Interviewer: What chemical problem does this site on the DUF1330 domain-containing protein pose?

Designer: Its helices and strands mix leucines with charged side chains and exposed backbone. A binder has to cover greasy surface while accommodating the polar groups beside it.

Interviewer: The target sequence is: MNIDEREALVLCCLLWAAPGHADDLSDYEDRVLSLLGDHDGAVVHRAIADGEDGRPNEVQIYRFGSRDALESYLSDPRRTAMSEERDRVIARTQLFPIRLTSGGGAS

The starting nanobody is: EVQLVESGGGLVQPGGSLRLSCAASGFLFLIYPMGWFRQAPGQEREFVALISPSGNKTDYSDSAKGRFTISRDNAKNTVYLQMNSLKPEDTGVYFCAATNDQGSRISIEDFAYWGQGTQVTVSS

Predicted complex (target, then binder):
Amino acid sequence: MNIDEREALVLCCLLWAAPGHADDLSDYEDRVLSLLGDHDGAVVHRAIADGEDGRPNEVQIYRFGSRDALESYLSDPRRTAMSEERDRVIARTQLFPIRLTSGGGAS
Amino acid sequence: EVQLVESGGGLVQPGGSLRLSCAASGFLFLIYPMGWFRQAPGQEREFVALISPSGNKTDYSDSAKGRFTISRDNAKNTVYLQMNSLKPEDTGVYFCAATNDQGSRISIEDFAYWGQGTQVTVSS
């Protein structure tokens, strides 16, 4: 058993739009991220970028209260029902756990 | 340290069954698509099966369809391959693998973590 299993999870998601679909990716993400609240999850930050030079179109940071909450979100039928749209508008996604620090404030 | 440890391989007669397991540790298993690959002597490693993080989407090679079933248990951080109706051409080392790429097309180059493999031998 992982000693951190019951702690809140913070995840970073990098998203690359399919060619010509940057606005479509944002529209899709608006809808899927609206489901987070039903799963003890929330968007911490969402950053929109231009997607140039191989960089992602979006960087999203979200948290879930537990591993069970995250699994519940990933299995939500409303989310999985949008999989054809996801496959059409998103070329690549990378999702990984992170820890947020107090940030390196202005110094 | 990411670890993927396969087990359940062995010697089996044609037509027999085996269930492979892959125990995962050192990473957040439930967000990773998981796959099984195999390699016969003198051959390149080939795709066998893929399963999405939630387990609701699976994909199989043509040779595995209808005979093999991939599944996962996210509470146990384990992925399985049920192999039925085994044939001599299924002989090889079977590898469990994980990718952090969740795109619509996933190739062998997208898999970041690999197990050591477990030997499956199908012979009379």

Designer: Numbering runs sequentially along each chain, with no antibody scheme. All structures and binding changes here are computed predictions, not laboratory measurements.

Interviewer: With the start as our reference, tell me what L30M with Q102W does to affinity.

Designer: Leaves it about unchanged in the prediction. In CDR1, Met30 meets the target's Arg67, Leu70 and Glu71, as leucine does. In CDR3, Trp102 keeps the backbone hydrogen bond to target Thr93 and adds packing against Thr93 and Leu95. That brings no net gain, so neither mutation is kept.

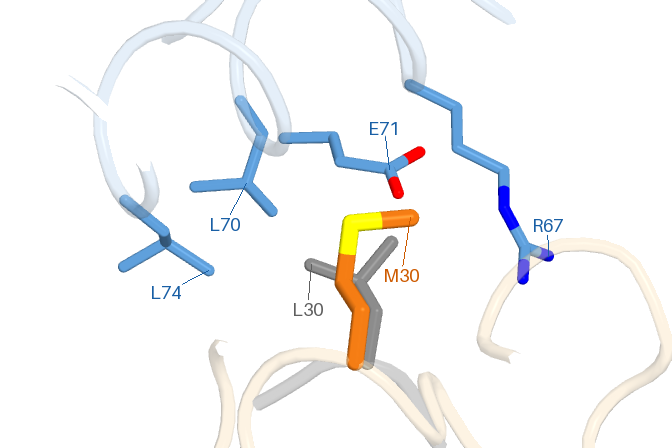
L30M beside target Arg67, Leu70 and Glu71, with the old side chain gray, the new orange and target residues blue. Here and below, any dashes link polar atoms that lie close in one sampled model; the text follows the consensus of the predictions, so the two can differ.

Interviewer: Is the interaction likely to be reinforced by I31L with S54K?

Designer: No, likely badly undermined. In the reference, Ile31 rests on target Leu70, Leu95 and Phe96, and CDR2's Ser54 on target Ser75. The mutant cannot be placed reliably, and this pair alone cannot apportion the blame.

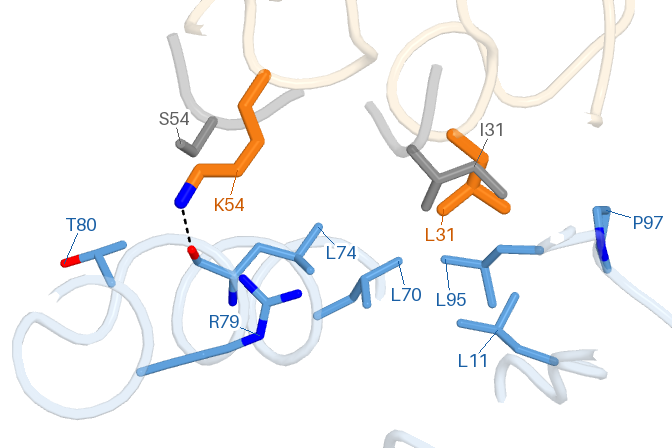
I31L and S54K, with target Leu70, Leu74 and Leu95.

Interviewer: Following L28R, how does the binder compare with the reference?

Designer: It is predicted to bind far worse. CDR1's Leu28 nestles against target Leu9, Arg67 and Pro97. Arginine would bring positive charge to greasy surface beside another arginine, a plausible cause, though the mutant's position is uncertain.

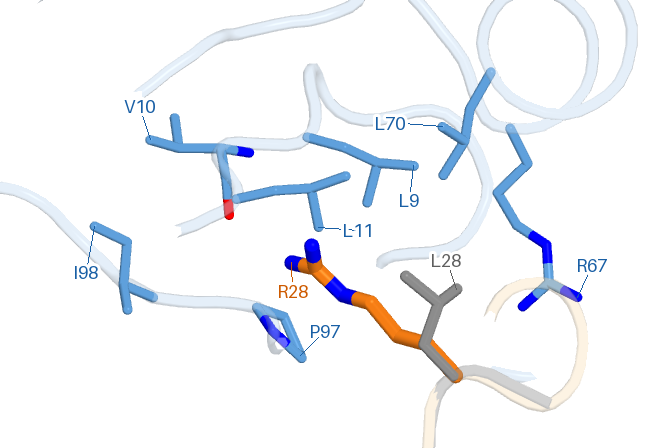
L28R overlaid on the reference pose, near target Leu9, Arg67 and Pro97.

Interviewer: Tell me what I31L alone does to affinity.

Designer: Lowers it, by prediction. Leu31 keeps isoleucine's partners and also reaches target Leu11 and Pro97, so the contacts don't explain the loss. Touching more residues need not mean fitting better.

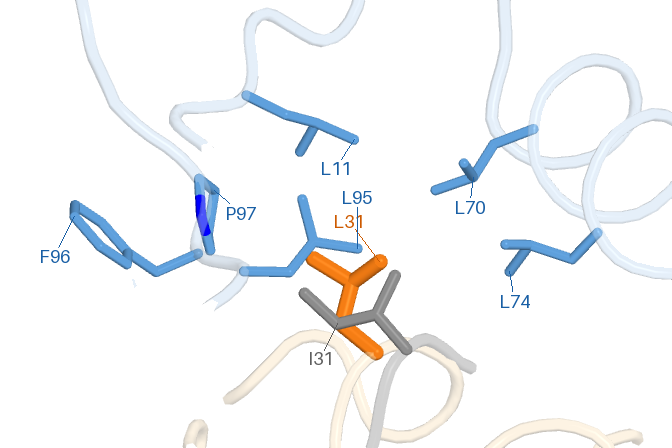
I31L among target Leu11, Leu70, Leu95, Phe96 and Pro97.

Interviewer: Is the interaction likely to be reinforced by L28K with I31V?

Designer: No, likely severely undermined, with no dependable bound arrangement. Valine shortens the side chain facing target Leu95, while lysine puts charge by target Leu9 and Pro97. That echoes L28R, but either mutation could contribute.

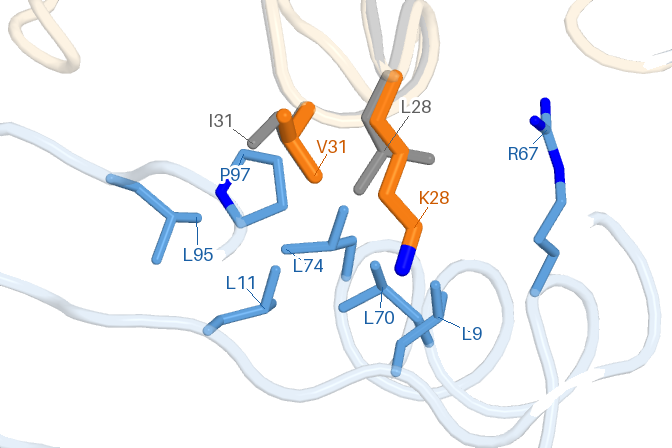
L28K and I31V overlaid on the reference pose, near target Leu9, Leu95 and Pro97.

Interviewer: Following L30F, how does binding compare?

Designer: It is modelled as comparable, so the reference stands. Phe30 keeps leucine's contacts and extends to target Leu74, while the binder's Ile31 loses target Phe96. This helix face seems to accept a larger hydrophobic group without rewarding it.

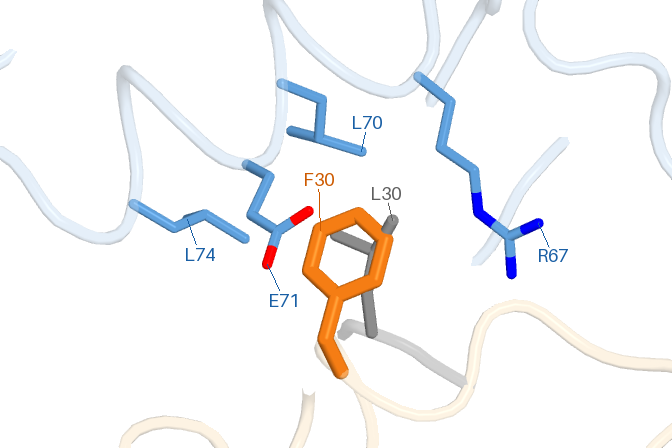
L30F beside target Arg67, Leu70, Glu71 and Leu74.

Interviewer: Tell me what L30R does to affinity.

Designer: Sharply lowers the predicted affinity. Leu30 lies against target Arg67, Leu70 and Glu71, whereas the mutant has no trustworthy placement. Arginine might pair with that glutamate, but I suspect its charge suits the neighbouring leucine and arginine poorly.

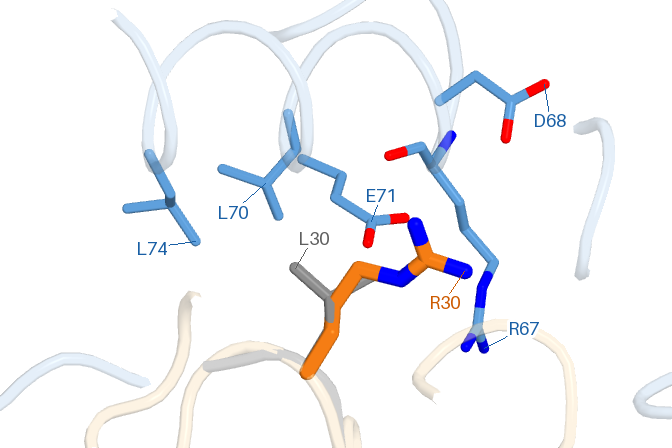
L30R overlaid on the reference pose, near target Arg67, Leu70 and Glu71.

Interviewer: Is the interaction likely to be reinforced by L30I with S54I?

Designer: Yes, likely reinforced, and this mutant becomes the reference. Ile30 keeps the same partners, while Ile54 covers target Leu74 as well as Ser75, plausibly burying more hydrophobic surface than serine can. The binder's Ile31 loses touch with target Leu70.

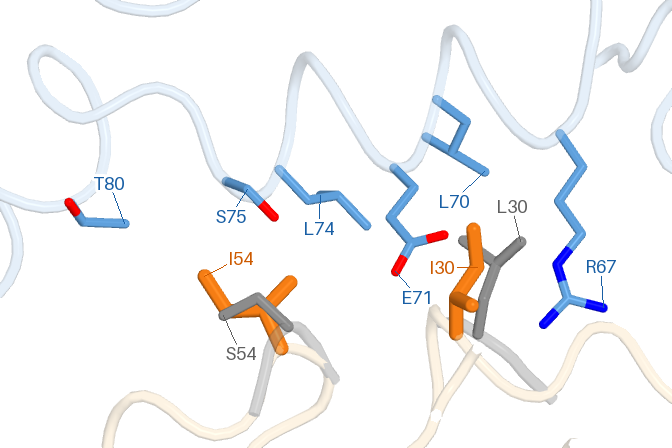
L30I and S54I, with target Leu70, Glu71, Leu74 and Ser75.

Interviewer: Following I30L, how does the binder compare with this reference?

Designer: It is expected to bind comparably, so Ile30 stays. Leucine trades target Arg67 for Leu74, and the framework's Asn74 and Asn77 lose their hydrogen bonds to target Glu71 and Arg67. Since reverting position 30 matters little, S54I probably supplies the preceding gain.

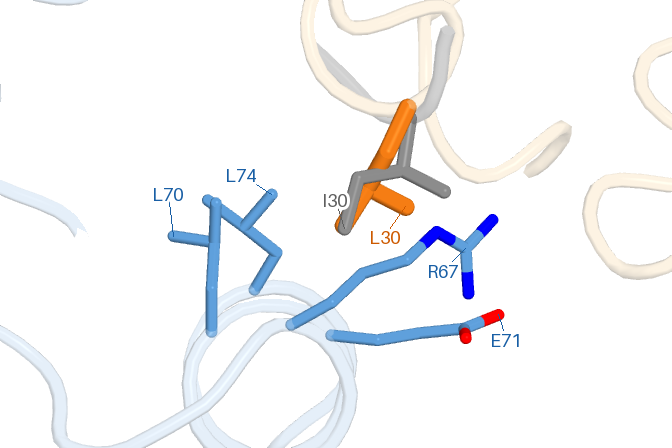
I30L beside target Arg67, Leu70, Glu71 and Leu74.

Interviewer: Tell me what L28F with I54T does to affinity.

Designer: Lowers it, as computed. Phe28 leaves target Arg67 and gains Leu11 and Leu70, while the more polar Thr54 still touches target Leu74 and Ser75. The binder shifts, and its Lys57 swaps a salt bridge with target Asp87 for a hydrogen bond to Ser83. Either the ring's bulk or threonine's polarity could be responsible.

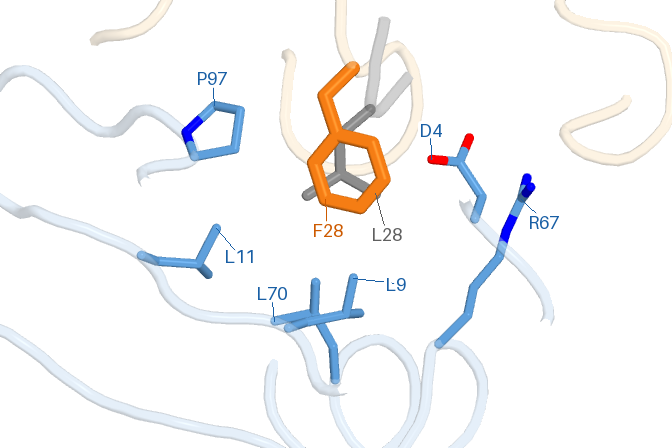
L28F among target Leu9, Leu11, Leu70 and Pro97.

Interviewer: Is the interaction likely to be reinforced by G103K?

Designer: Yes, likely reinforced, and it joins the reference. CDR3's Gly103 only grazes the target strand, whereas lysine lies against its Arg92 despite the like charge. The binder's Asn100 gains a backbone hydrogen bond with target Leu95, and its Asp101 a hydrogen bond to target Gln94. Better seating of the loop may outweigh the repulsion.

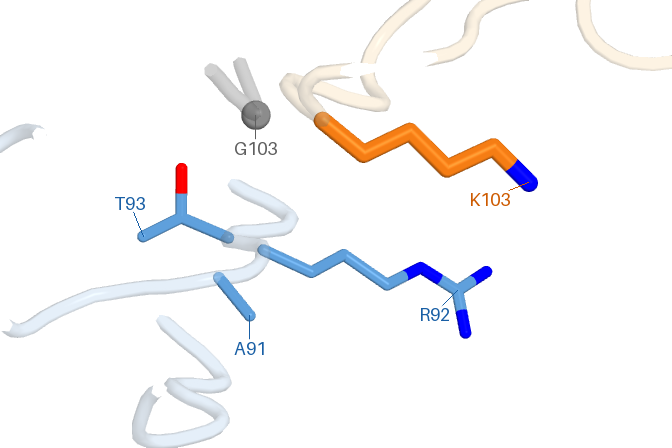
G103K beside target Ala91, Arg92 and Thr93.

Interviewer: Following I31L, K57Y and Q102V, how does binding compare?

Designer: It is predicted to be far worse. Tyr57 forfeits the salt bridge to target Asp87 and finds no lasting partner. Leu31 loses target Pro97, while Val102 keeps the backbone bond to target Thr93. The missing bridge is a suspect, but I31L is unfavourable alone too.

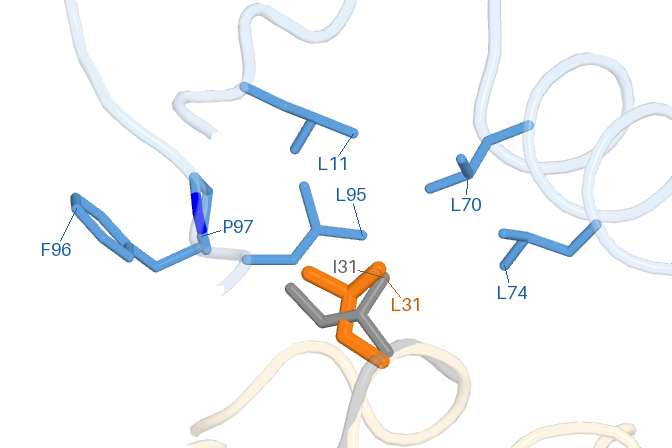
I31L near target Leu95, Phe96 and Pro97.

Interviewer: Tell me what I30L, I31T and P53L together do to affinity.

Designer: Raise it in the prediction, so all three enter the reference. Leu30 exchanges target Arg67 for Leu74, Thr31 retains only target Leu95, and Leu53 brushes target Leu74 and Leu95 where proline has no stable contact. The binder's Asn74 regains its bond to target Glu71, and its Gln102 settles against target Thr93. No single mutation can take the credit.

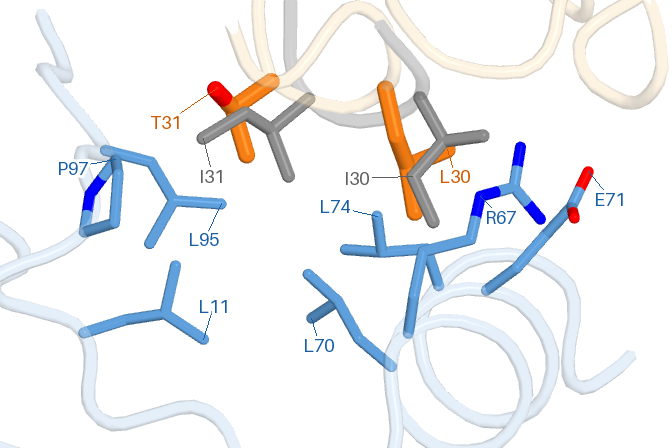
I30L and I31T, with target Leu70, Glu71, Leu74 and Leu95.

Interviewer: Is the interaction likely to be reinforced by L30I, K57S and D110V?

Designer: No, likely greatly undermined. Ile30 keeps leucine's partners, and CDR3's position 110 makes no sustained contact either way. Ser57 loses the salt bridge to target Asp87, which again suggests the lysine matters, although it is not changed alone.

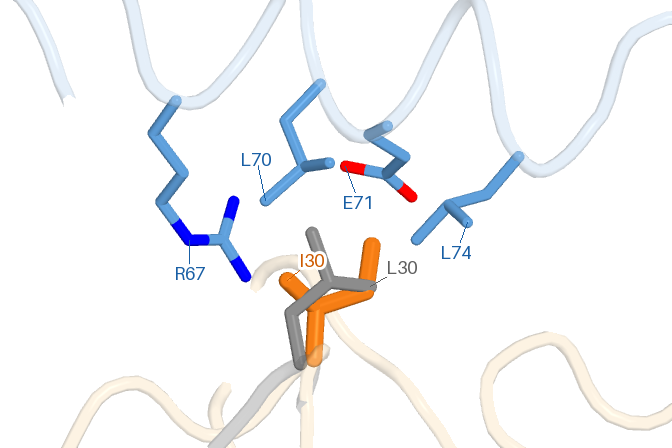
L30I beside target Leu70, Glu71 and Leu74.

Interviewer: Following K103F, how does the binder compare?

Designer: It is expected to bind worse. Phenylalanine removes the like charge near target Arg92, but also loses the packing against it. Lysine's flexible chain may lie along the arginine in a way a rigid ring cannot.

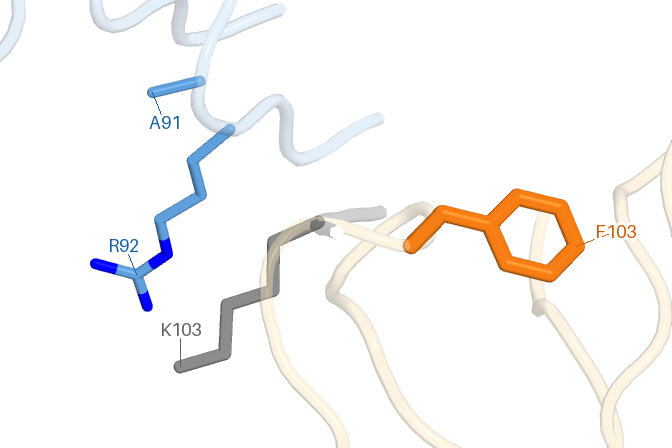
K103F with target Ala91 and Arg92.

Interviewer: Tell me what L53T does to affinity.

Designer: Lowers the modelled affinity. Threonine gives up the light touch on target Leu74 and Leu95. The binder also loses Asn74's bond to target Glu71 and Gln102's packing against target Thr93, so Leu53 may help seat the wider interface.

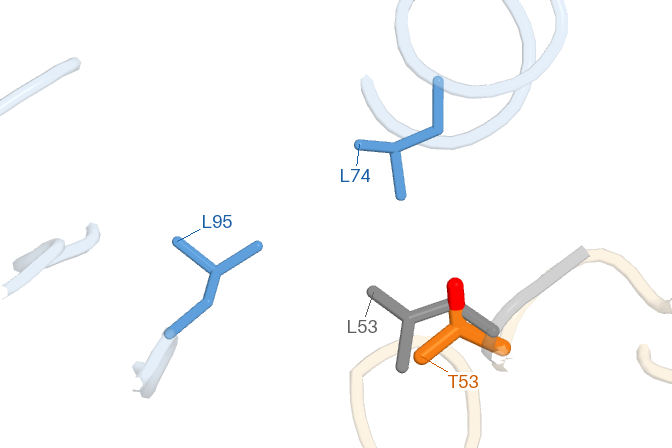
L53T with target Leu74 and Leu95.

Interviewer: Is the interaction likely to be reinforced by L30E?

Designer: No, likely undermined. Glu30 forms a salt bridge with target Arg67, but sits near the like-charged Glu71 and gives up leucine's packing against the helix. One favourable charge pair apparently cannot repay those costs.

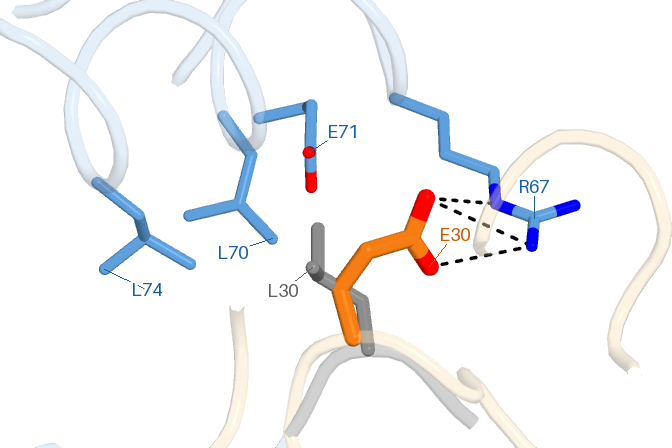
L30E beside target Arg67, Leu70, Glu71 and Leu74.

Interviewer: Which design is best overall?

Designer: The one carrying I31T, P53L, S54I and G103K, with leucine back at position 30. It is predicted to bind far better than the start, with a confidently modelled interface.

Its sequence is: EVQLVESGGGLVQPGGSLRLSCAASGFLFLTYPMGWFRQAPGQEREFVALISLIGNKTDYSDSAKGRFTISRDNAKNTVYLQMNSLKPEDTGVYFCAATNDQKSRISIEDFAYWGQGTQVTVSS

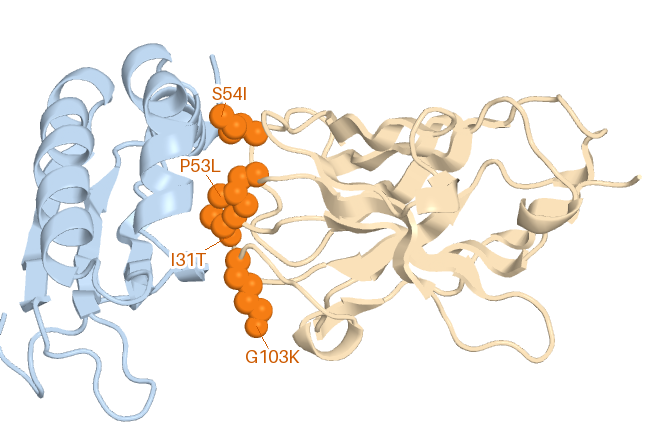
The final complex, target pale blue and binder pale orange, with side chains that differ from the start as orange spheres.

Interviewer: What does this target want from a binder?

Designer: The predictions favor hydrophobic side chains over its leucines: Leu28 against target Leu9 and Pro97, a nonpolar residue at 30 against target Leu70, and Leu53 and Ile54 near target Leu74. Threonine serves at 31, at least alongside its companion mutations.

Around that core, they favor Lys57 pairing with target Asp87, Asp101 pairing with target Arg92, and a long, flexible Lys103 against that same arginine. The binder's Asn100 and Gln102 hydrogen-bond to the backbone of the target strand.

They disfavor positive charge at 28, either charge at 30, leucine at 31, threonine at 53 and phenylalanine at 103. Replacing Lys57 also looks costly, though that evidence comes only from combined mutations.